The starting design was a 69-residue minibinder whose two helices lay against a largely helical WXG100 family type VII secretion target from Planctomycetota. All structures and binding outcomes described here were computed, not measured.

Target sequence: MSTRCRHDLNGSITQLQSTLSRWREAKAVVLESWSDQTAAKFLEESLGGTEEVLTRMHAQLLEAAELVRSLEKRVQDTDESASW

Starting design: NSNKLPGGYTPLELLSIIEVGLNELYRAVERVHESVDDSSDGILAEIDEAFDVIEKAKKSVKKLKKKLA

Here is the predicted structure of the unmutated complex.
Amino acid sequence: MSTRCRHDLNGSITQLQSTLSRWREAKAVVLESWSDQTAAKFLEESLGGTEEVLTRMHAQLLEAAELVRSLEKRVQDTDESASW
Amino acid sequence: NSNKLPGGYTPLELLSIIEVGLNELYRAVERVHESVDDSSDGILAEIDEAFDVIEKAKKSVKKLKKKLA
């Protein structure tokens, strides 16, 4: 696996995090601005699943990226004294 | 629905803000999908679920916008 592929994944994860942060802020503004409680509850319920799924996906991606980095570091440390 | 809400936004403007956000989320998930190794079946399933919930949310918002228009 190339270093460029790992950088592309980390970049896309960071962009997802930034986009999720903007989404949360936009959702909060909309829900705070909407005085009709029935419509606001409908929107919160319709949008809540989106945030939950994407937050879980983001956490899983961070774990996968961290595991890859940790394994690459162990291989690099071994290569300084031996070859594969 | 009323023309204006506290803060100066109309309901249609608020729904458009949500639609823009959902489109941005969709594009961000697309970039993640293009960057993952296809050997990660669990992550690919999560990505597919993310596309699905975003599309369902977009349909719900569009339906409400048509009702208010």
């Amino acid at each position: 696996m190339s270093t460029r592929c790992r950088h592309d994944l980390n970049g896309s994860i960071t962009q997802l995090q930034s986009t999720l942060s903007r989404w949360r802020e936009a959702k909060a503004v909309v829900l705070e601005s909407w005085s009709d409680q029935t419509a606001a509850k409908f929107l919160e319920e319709s949008l809540g699943g989106t945030e939950e799924v994407l937050t879980r996906m983001h956490a899983q991606l961070l774990e996968a990226a961290e595991l890859v980095r940790s394994l690459e570091k162990r291989v690099q440390d071994t290569d300084e004294s031996a070859s594969w | 629905n009323s023309n204006k809400l506290p803060g100066g936004y109309t309901p249609l403007e608020l729904l458009s803000i949500i639609e823009v956000g959902l489109n941005e989320l969709y594009r961000a998930v697309e970039r993640v999908h293009e960057s993952v190794d296809d050997s990660s079946d669990g992550i690919l399933a999560e990505i597919d679920e993310a596309f699905d919930v975003i599309e369902k949310a977009k349909k719900s918002v569009k339906k409400l916008k048509k009702k208010l228009a």

The binder's first helix ran from target W34, covered by P11, L14 and L15, past target W23, met by I18, L22 and L25, to a hydrogen bond between S35 and target S12. The second helix returned along target M57, L54 and F42, with its E46 and E49 forming salt bridges to target R56. This design was the first incumbent, the running best on which each mutant was built and against which it was judged.

## Mutant 1

I18E gave a poorer predicted binder. The first-helix isoleucine had nestled among target W23, V30 and L47. Glutamate hydrogen-bonded to W23 but lost V30, as did neighbouring binder I17. The new bond probably could not repay the cost of placing a charge in nonpolar surroundings.

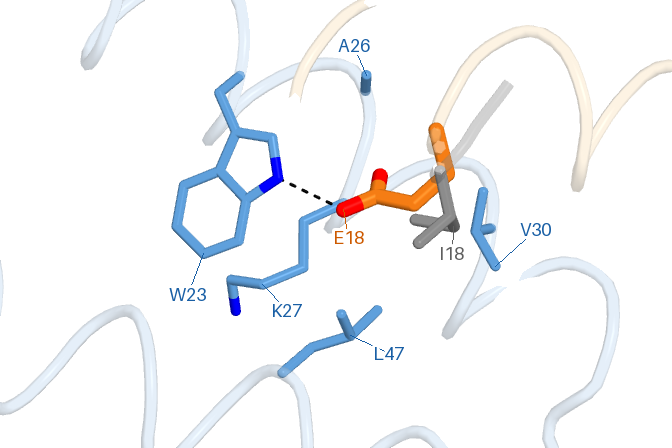
I18E, with the old side chain in gray, the new one in orange, and target W23, V30 and L47 in blue. In every panel, a dashed line is a polar contact in that particular model; only those that persist from model to model count as bonds in the text.

## Mutant 2

L25F+V29T+A50T was strongly disfavored by the calculation. All three central positions kept their partners, while F25 added target L16 and the threonine at 50 added target M57, so these contacts did not explain the drop. Crowding or buried hydroxyl groups were plausible causes, but no replacement was tested alone.

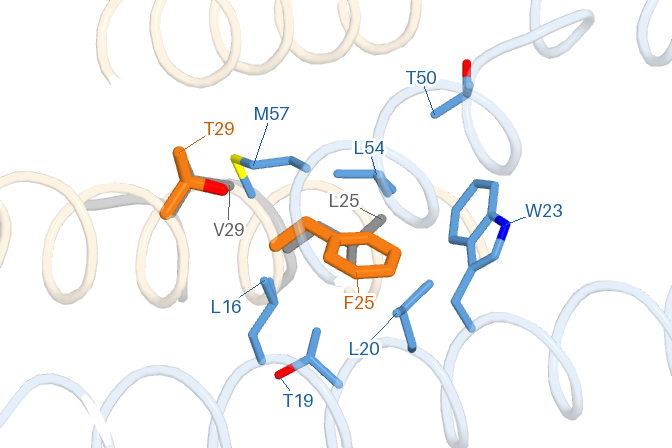
L25F and V29T beside target L16, W23, L54 and M57.

## Mutant 3

S35T+D37S+E46T was predicted to be harmless, but brought no gain and was not kept. Binder T35 preserved the hydrogen bond to target S12, and loop position 37 had no lasting contact. Binder T46 exchanged the salt bridge with target R56 for a hydrogen bond to Q60.

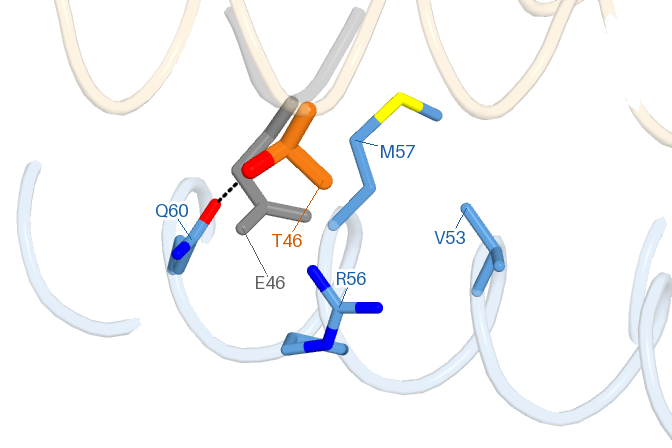
E46T beside target R56, M57 and Q60.

## Mutant 4

L14K left predicted affinity about the same. Early in the first helix, leucine had rested on target V30, S33 and W34. Lysine still lay against V30 and W34 and hydrogen-bonded to S33, suggesting that its long hydrocarbon stem could stand in for leucine.

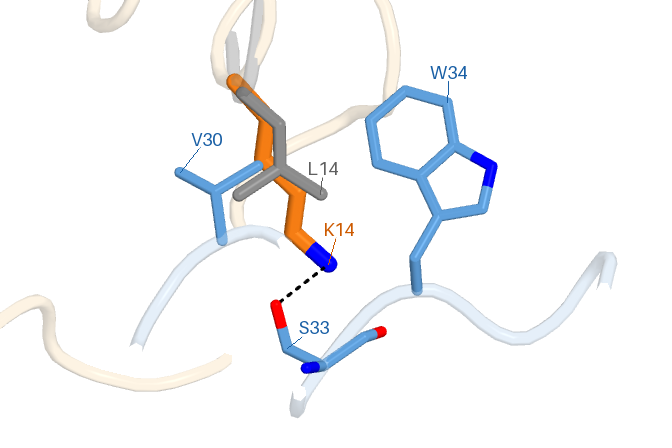
L14K with target V30, S33 and W34.

## Mutant 5

L14E was expected to reduce affinity sharply. Glutamate held only target V30, giving up S33 and W34, and several packing contacts disappeared elsewhere. Since lysine had been tolerated, the likely problem was the shorter, negatively charged side chain rather than charge of any kind.

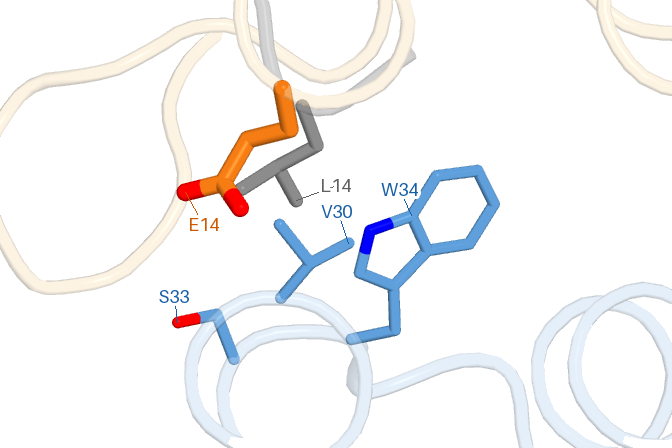
L14E with target V30, S33 and W34.

## Mutant 6

P6K+L25M+G42D was a better predicted binder and became the incumbent. Binder M25 kept target T19, W23 and L54 and traded L20 for T50, while binder V29 also reached L54. Positions 6 and 42 had little contact before or after. Flexible methionine may have fitted the core better, though its contribution was not isolated.

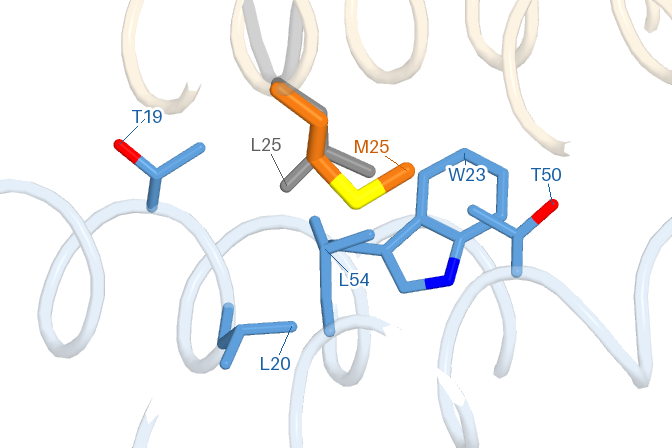
L25M among target T19, L20, W23, T50 and L54.

## Mutant 7

The calculation was indifferent to S60K. The second-helix serine had only grazed target S46, whereas lysine settled against it. Extra contact with this small polar residue apparently offered little.

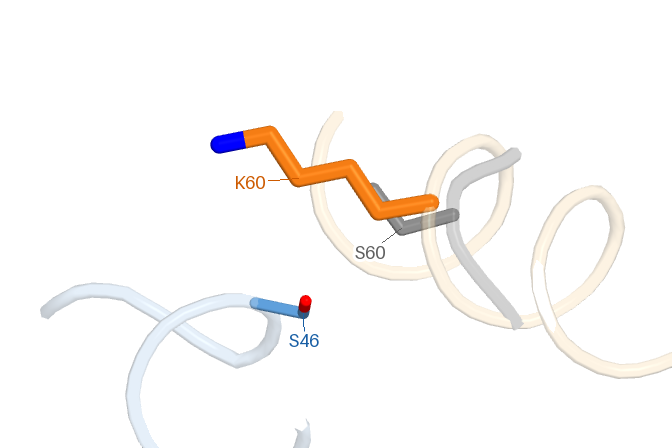
S60K next to target S46.

## Mutant 8

I43F+S60L+L64W was predicted to be neutral. On the second helix, F43 engaged target M57, Q60 and L61, L60 remained marginal, and W64 extended from target F42 to W34 and L43. Binder V32, E46 and E49 each lost some packing, perhaps offsetting what the larger rings gained.

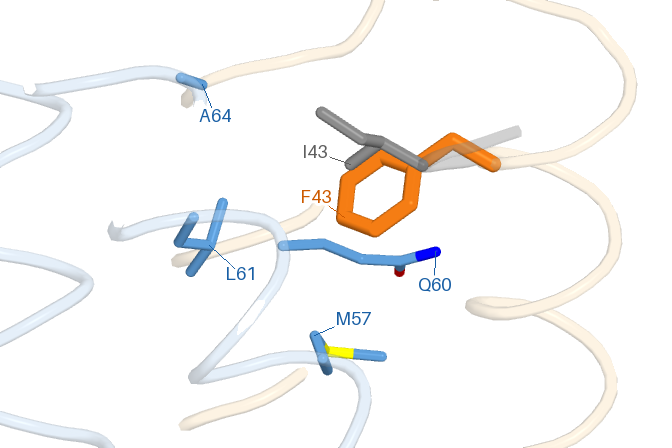
I43F near target M57, Q60, L61 and A64.

## Mutant 9

N3Y+E46H+A57R was predicted to destabilize the complex. Binder position 3 stayed off the interface, H46 lost the salt bridge to target R56, and R57 hydrogen-bonded to the backbone of target S46, which alanine had only brushed. Mutant 3 had lost that bridge harmlessly, but with a new bond to target Q60. Histidine's lack of that bond, or arginine's bulk, may have mattered.

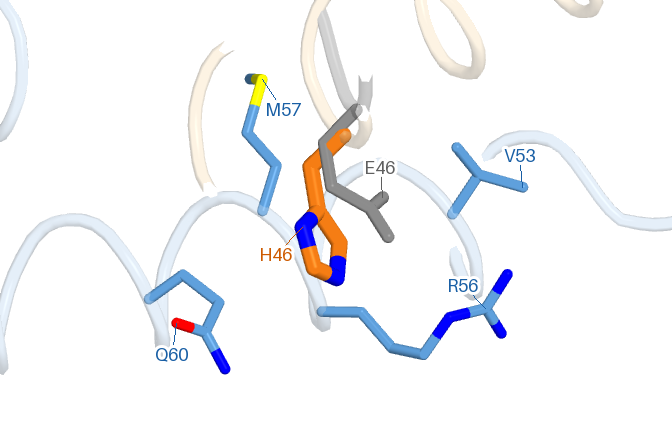
E46H beside target R56, M57 and Q60.

## Mutant 10

P11A+S35T+K67E was neither favored nor disfavored by the calculation. Alanine touched target W34 as proline had, threonine supplied the hydroxyl for target S12, and binder position 67 remained out of contact. The local interactions thus changed little.

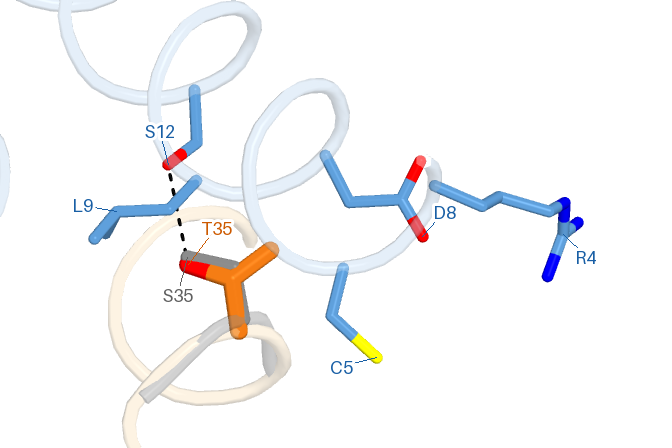
S35T with target D8, L9 and S12.

## Mutant 11

A50W was predicted to be very harmful. The second-helix alanine had sat against target L54, whereas tryptophan lay over M57, Q60 and L61. Binder M25 lost target T50 and binder V29 lost target L54, suggesting that the ring was too large and disturbed the surrounding core.

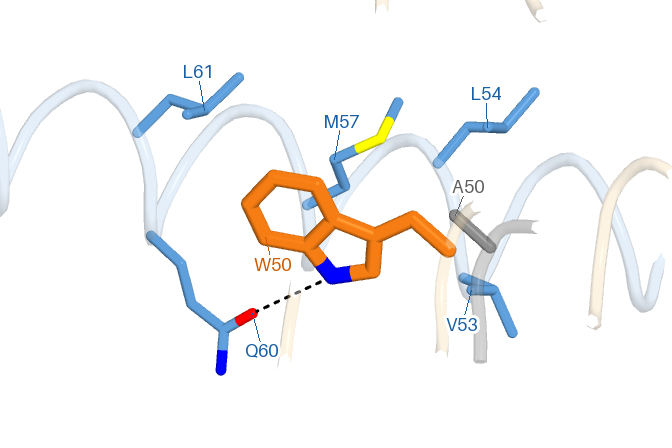
A50W among target L54, M57, Q60 and L61.

## Mutant 12

L14I+I18M+L22A produced a far poorer predicted binder. Along the first helix, I14 lost target S33 and W34, and A22 scarcely reached target W23, although M18 added target A26 and K27. Thinner cover over both tryptophans was a plausible cause, but blame could not be assigned to one replacement.

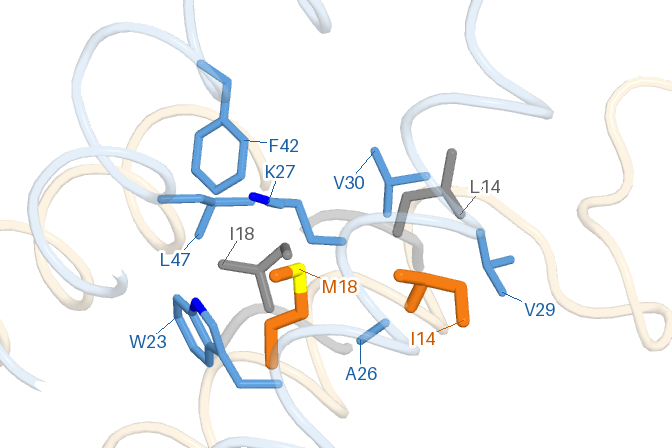
I18M and L14I near target W23, A26, K27, V30 and L47.

## Mutant 13

The calculation strongly disfavored L5I+L14I+R31T. Binder loop residue I5 added target W34, but I14 lost target S33, and T31 touched target S12 instead of hydrogen-bonding to Q15. L14I, shared with mutant 12, was suspect because its branched shape differs from leucine's, though losing arginine could also have contributed.

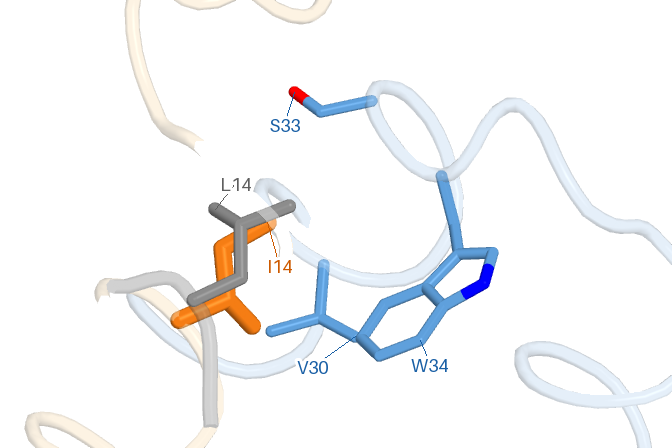
L14I with target V30, S33 and W34.

## Mutant 14

E46T alone was expected to enhance affinity and was carried forward. Threonine gave up the salt bridge to target R56, kept M57 and hydrogen-bonded to Q60, while binder Y9, R31 and V32 gained contacts. A compact polar side chain may have let the helices seat better. Mutant 3 had shown no gain with this replacement, so its benefit apparently depended on the accompanying sequence.

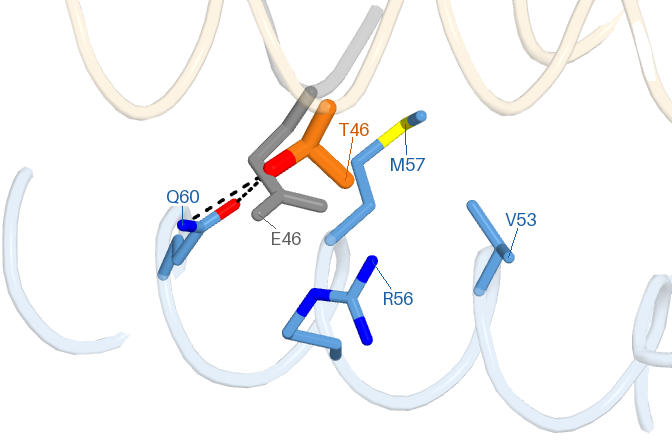
E46T with target V53, R56, M57 and Q60.

## Mutant 15

V53K was an equally good predicted binder, within the resolution of the comparison, and was not kept. The binder's valine had touched target T50 and V53, and lysine shifted to target G49 and V53. Its stem probably preserved enough packing at this second-helix site.

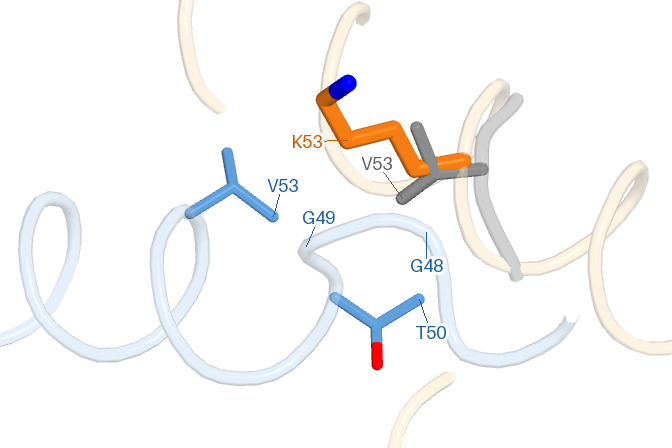
V53K beside target G49, T50 and V53.

## Mutant 16

E24D+S60G+V61A was predicted to stabilize the complex and became the incumbent. Binder D24 lost the salt bridge to target R22, and G60 made only glancing contact. However, binder A61, L15 and I18 all gained target F42, and L64 reached target T38. Smaller second-helix residues may have let the binder close around F42, though no replacement was isolated.

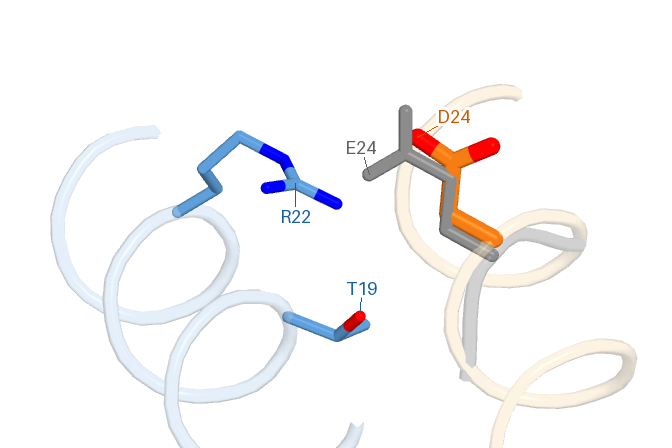
E24D near target T19 and R22.

## Mutant 17

M25L+T46K+V53K made no clear difference to predicted binding and was set aside. Binder L25 traded target T50 for L20, K46 kept target M57 without the bond to Q60, and K53 again met target G49. Binder E49 also lost its salt bridge. The contacts did not explain this tolerance, but neither M25 nor T46 appeared indispensable.

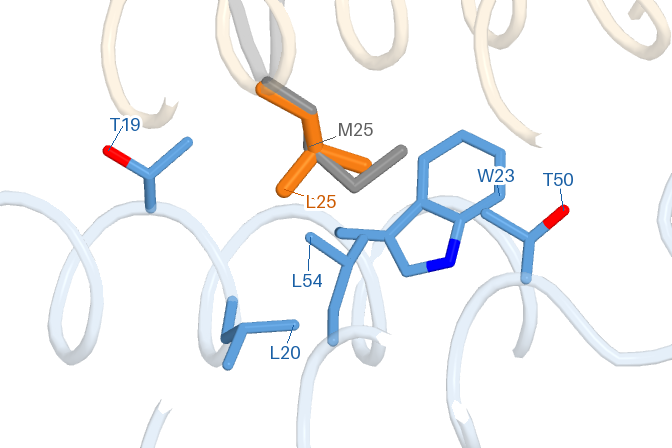
M25L among target T19, L20, W23, T50 and L54.

## Mutant 18

L14E+L22F+L68S was expected to reduce affinity greatly. Binder F22 added target L47, but E14 and S68 both released target W34, and binder L5 and K6 came away from S33. L14E, very harmful alone in mutant 5, was the likeliest contributor.

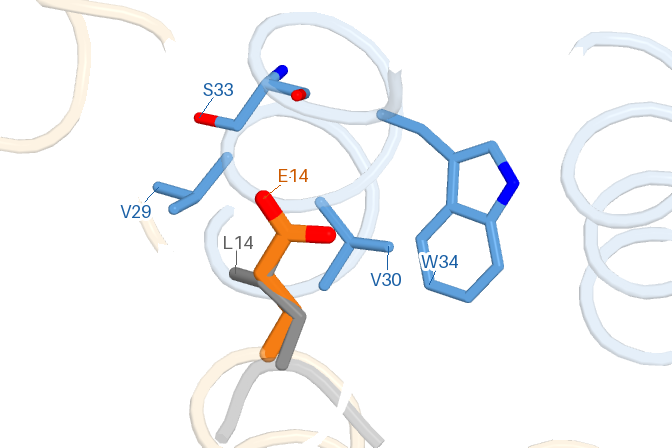
L14E with target V29, V30, S33 and W34.

## The resulting design

Mutant 16 was the overall best, carrying P6K+E24D+L25M+G42D+E46T+S60G+V61A. It was a far better predicted binder than the start, with a confidently modelled interface.

Final design: NSNKLKGGYTPLELLSIIEVGLNDMYRAVERVHESVDDSSDDILATIDEAFDVIEKAKKGAKKLKKKLA

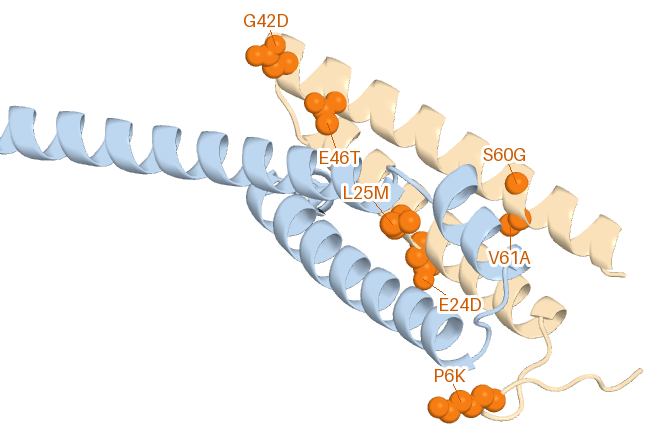
The final complex, with the target in pale blue, the binder in pale orange and side chains that differ from the start as orange spheres.

The predictions favored a continuous nonpolar face on the binder's first helix. L14 and L15, joined by L68 from the second helix, covered target W34. I18, L22 and methionine or leucine at 25 surrounded target W23, while V29 and V32 carried the packing on to target L54, M57 and L61. Binder position 14 seemed to need a side chain spanning target V30, S33 and W34, as leucine and lysine did. Hydrogen bonds came from binder R31 to target Q15, and from serine or threonine at 35 to target S12.

On the second helix, the predictions favored compact side chains: threonine at 46 beside target Q60, alanine at 50 in the core, and, as part of a combined change, glycine at 60 and alanine at 61 near target F42. Salt bridges to target R22 and R56 appeared dispensable, and added bulk brought no reliable gain. The clearest things to avoid were glutamate at binder positions 14 and 18 and tryptophan at 50, with less direct evidence against isoleucine at 14, shortening L22 or R31, and combining an aromatic ring at 25 with threonines in the core.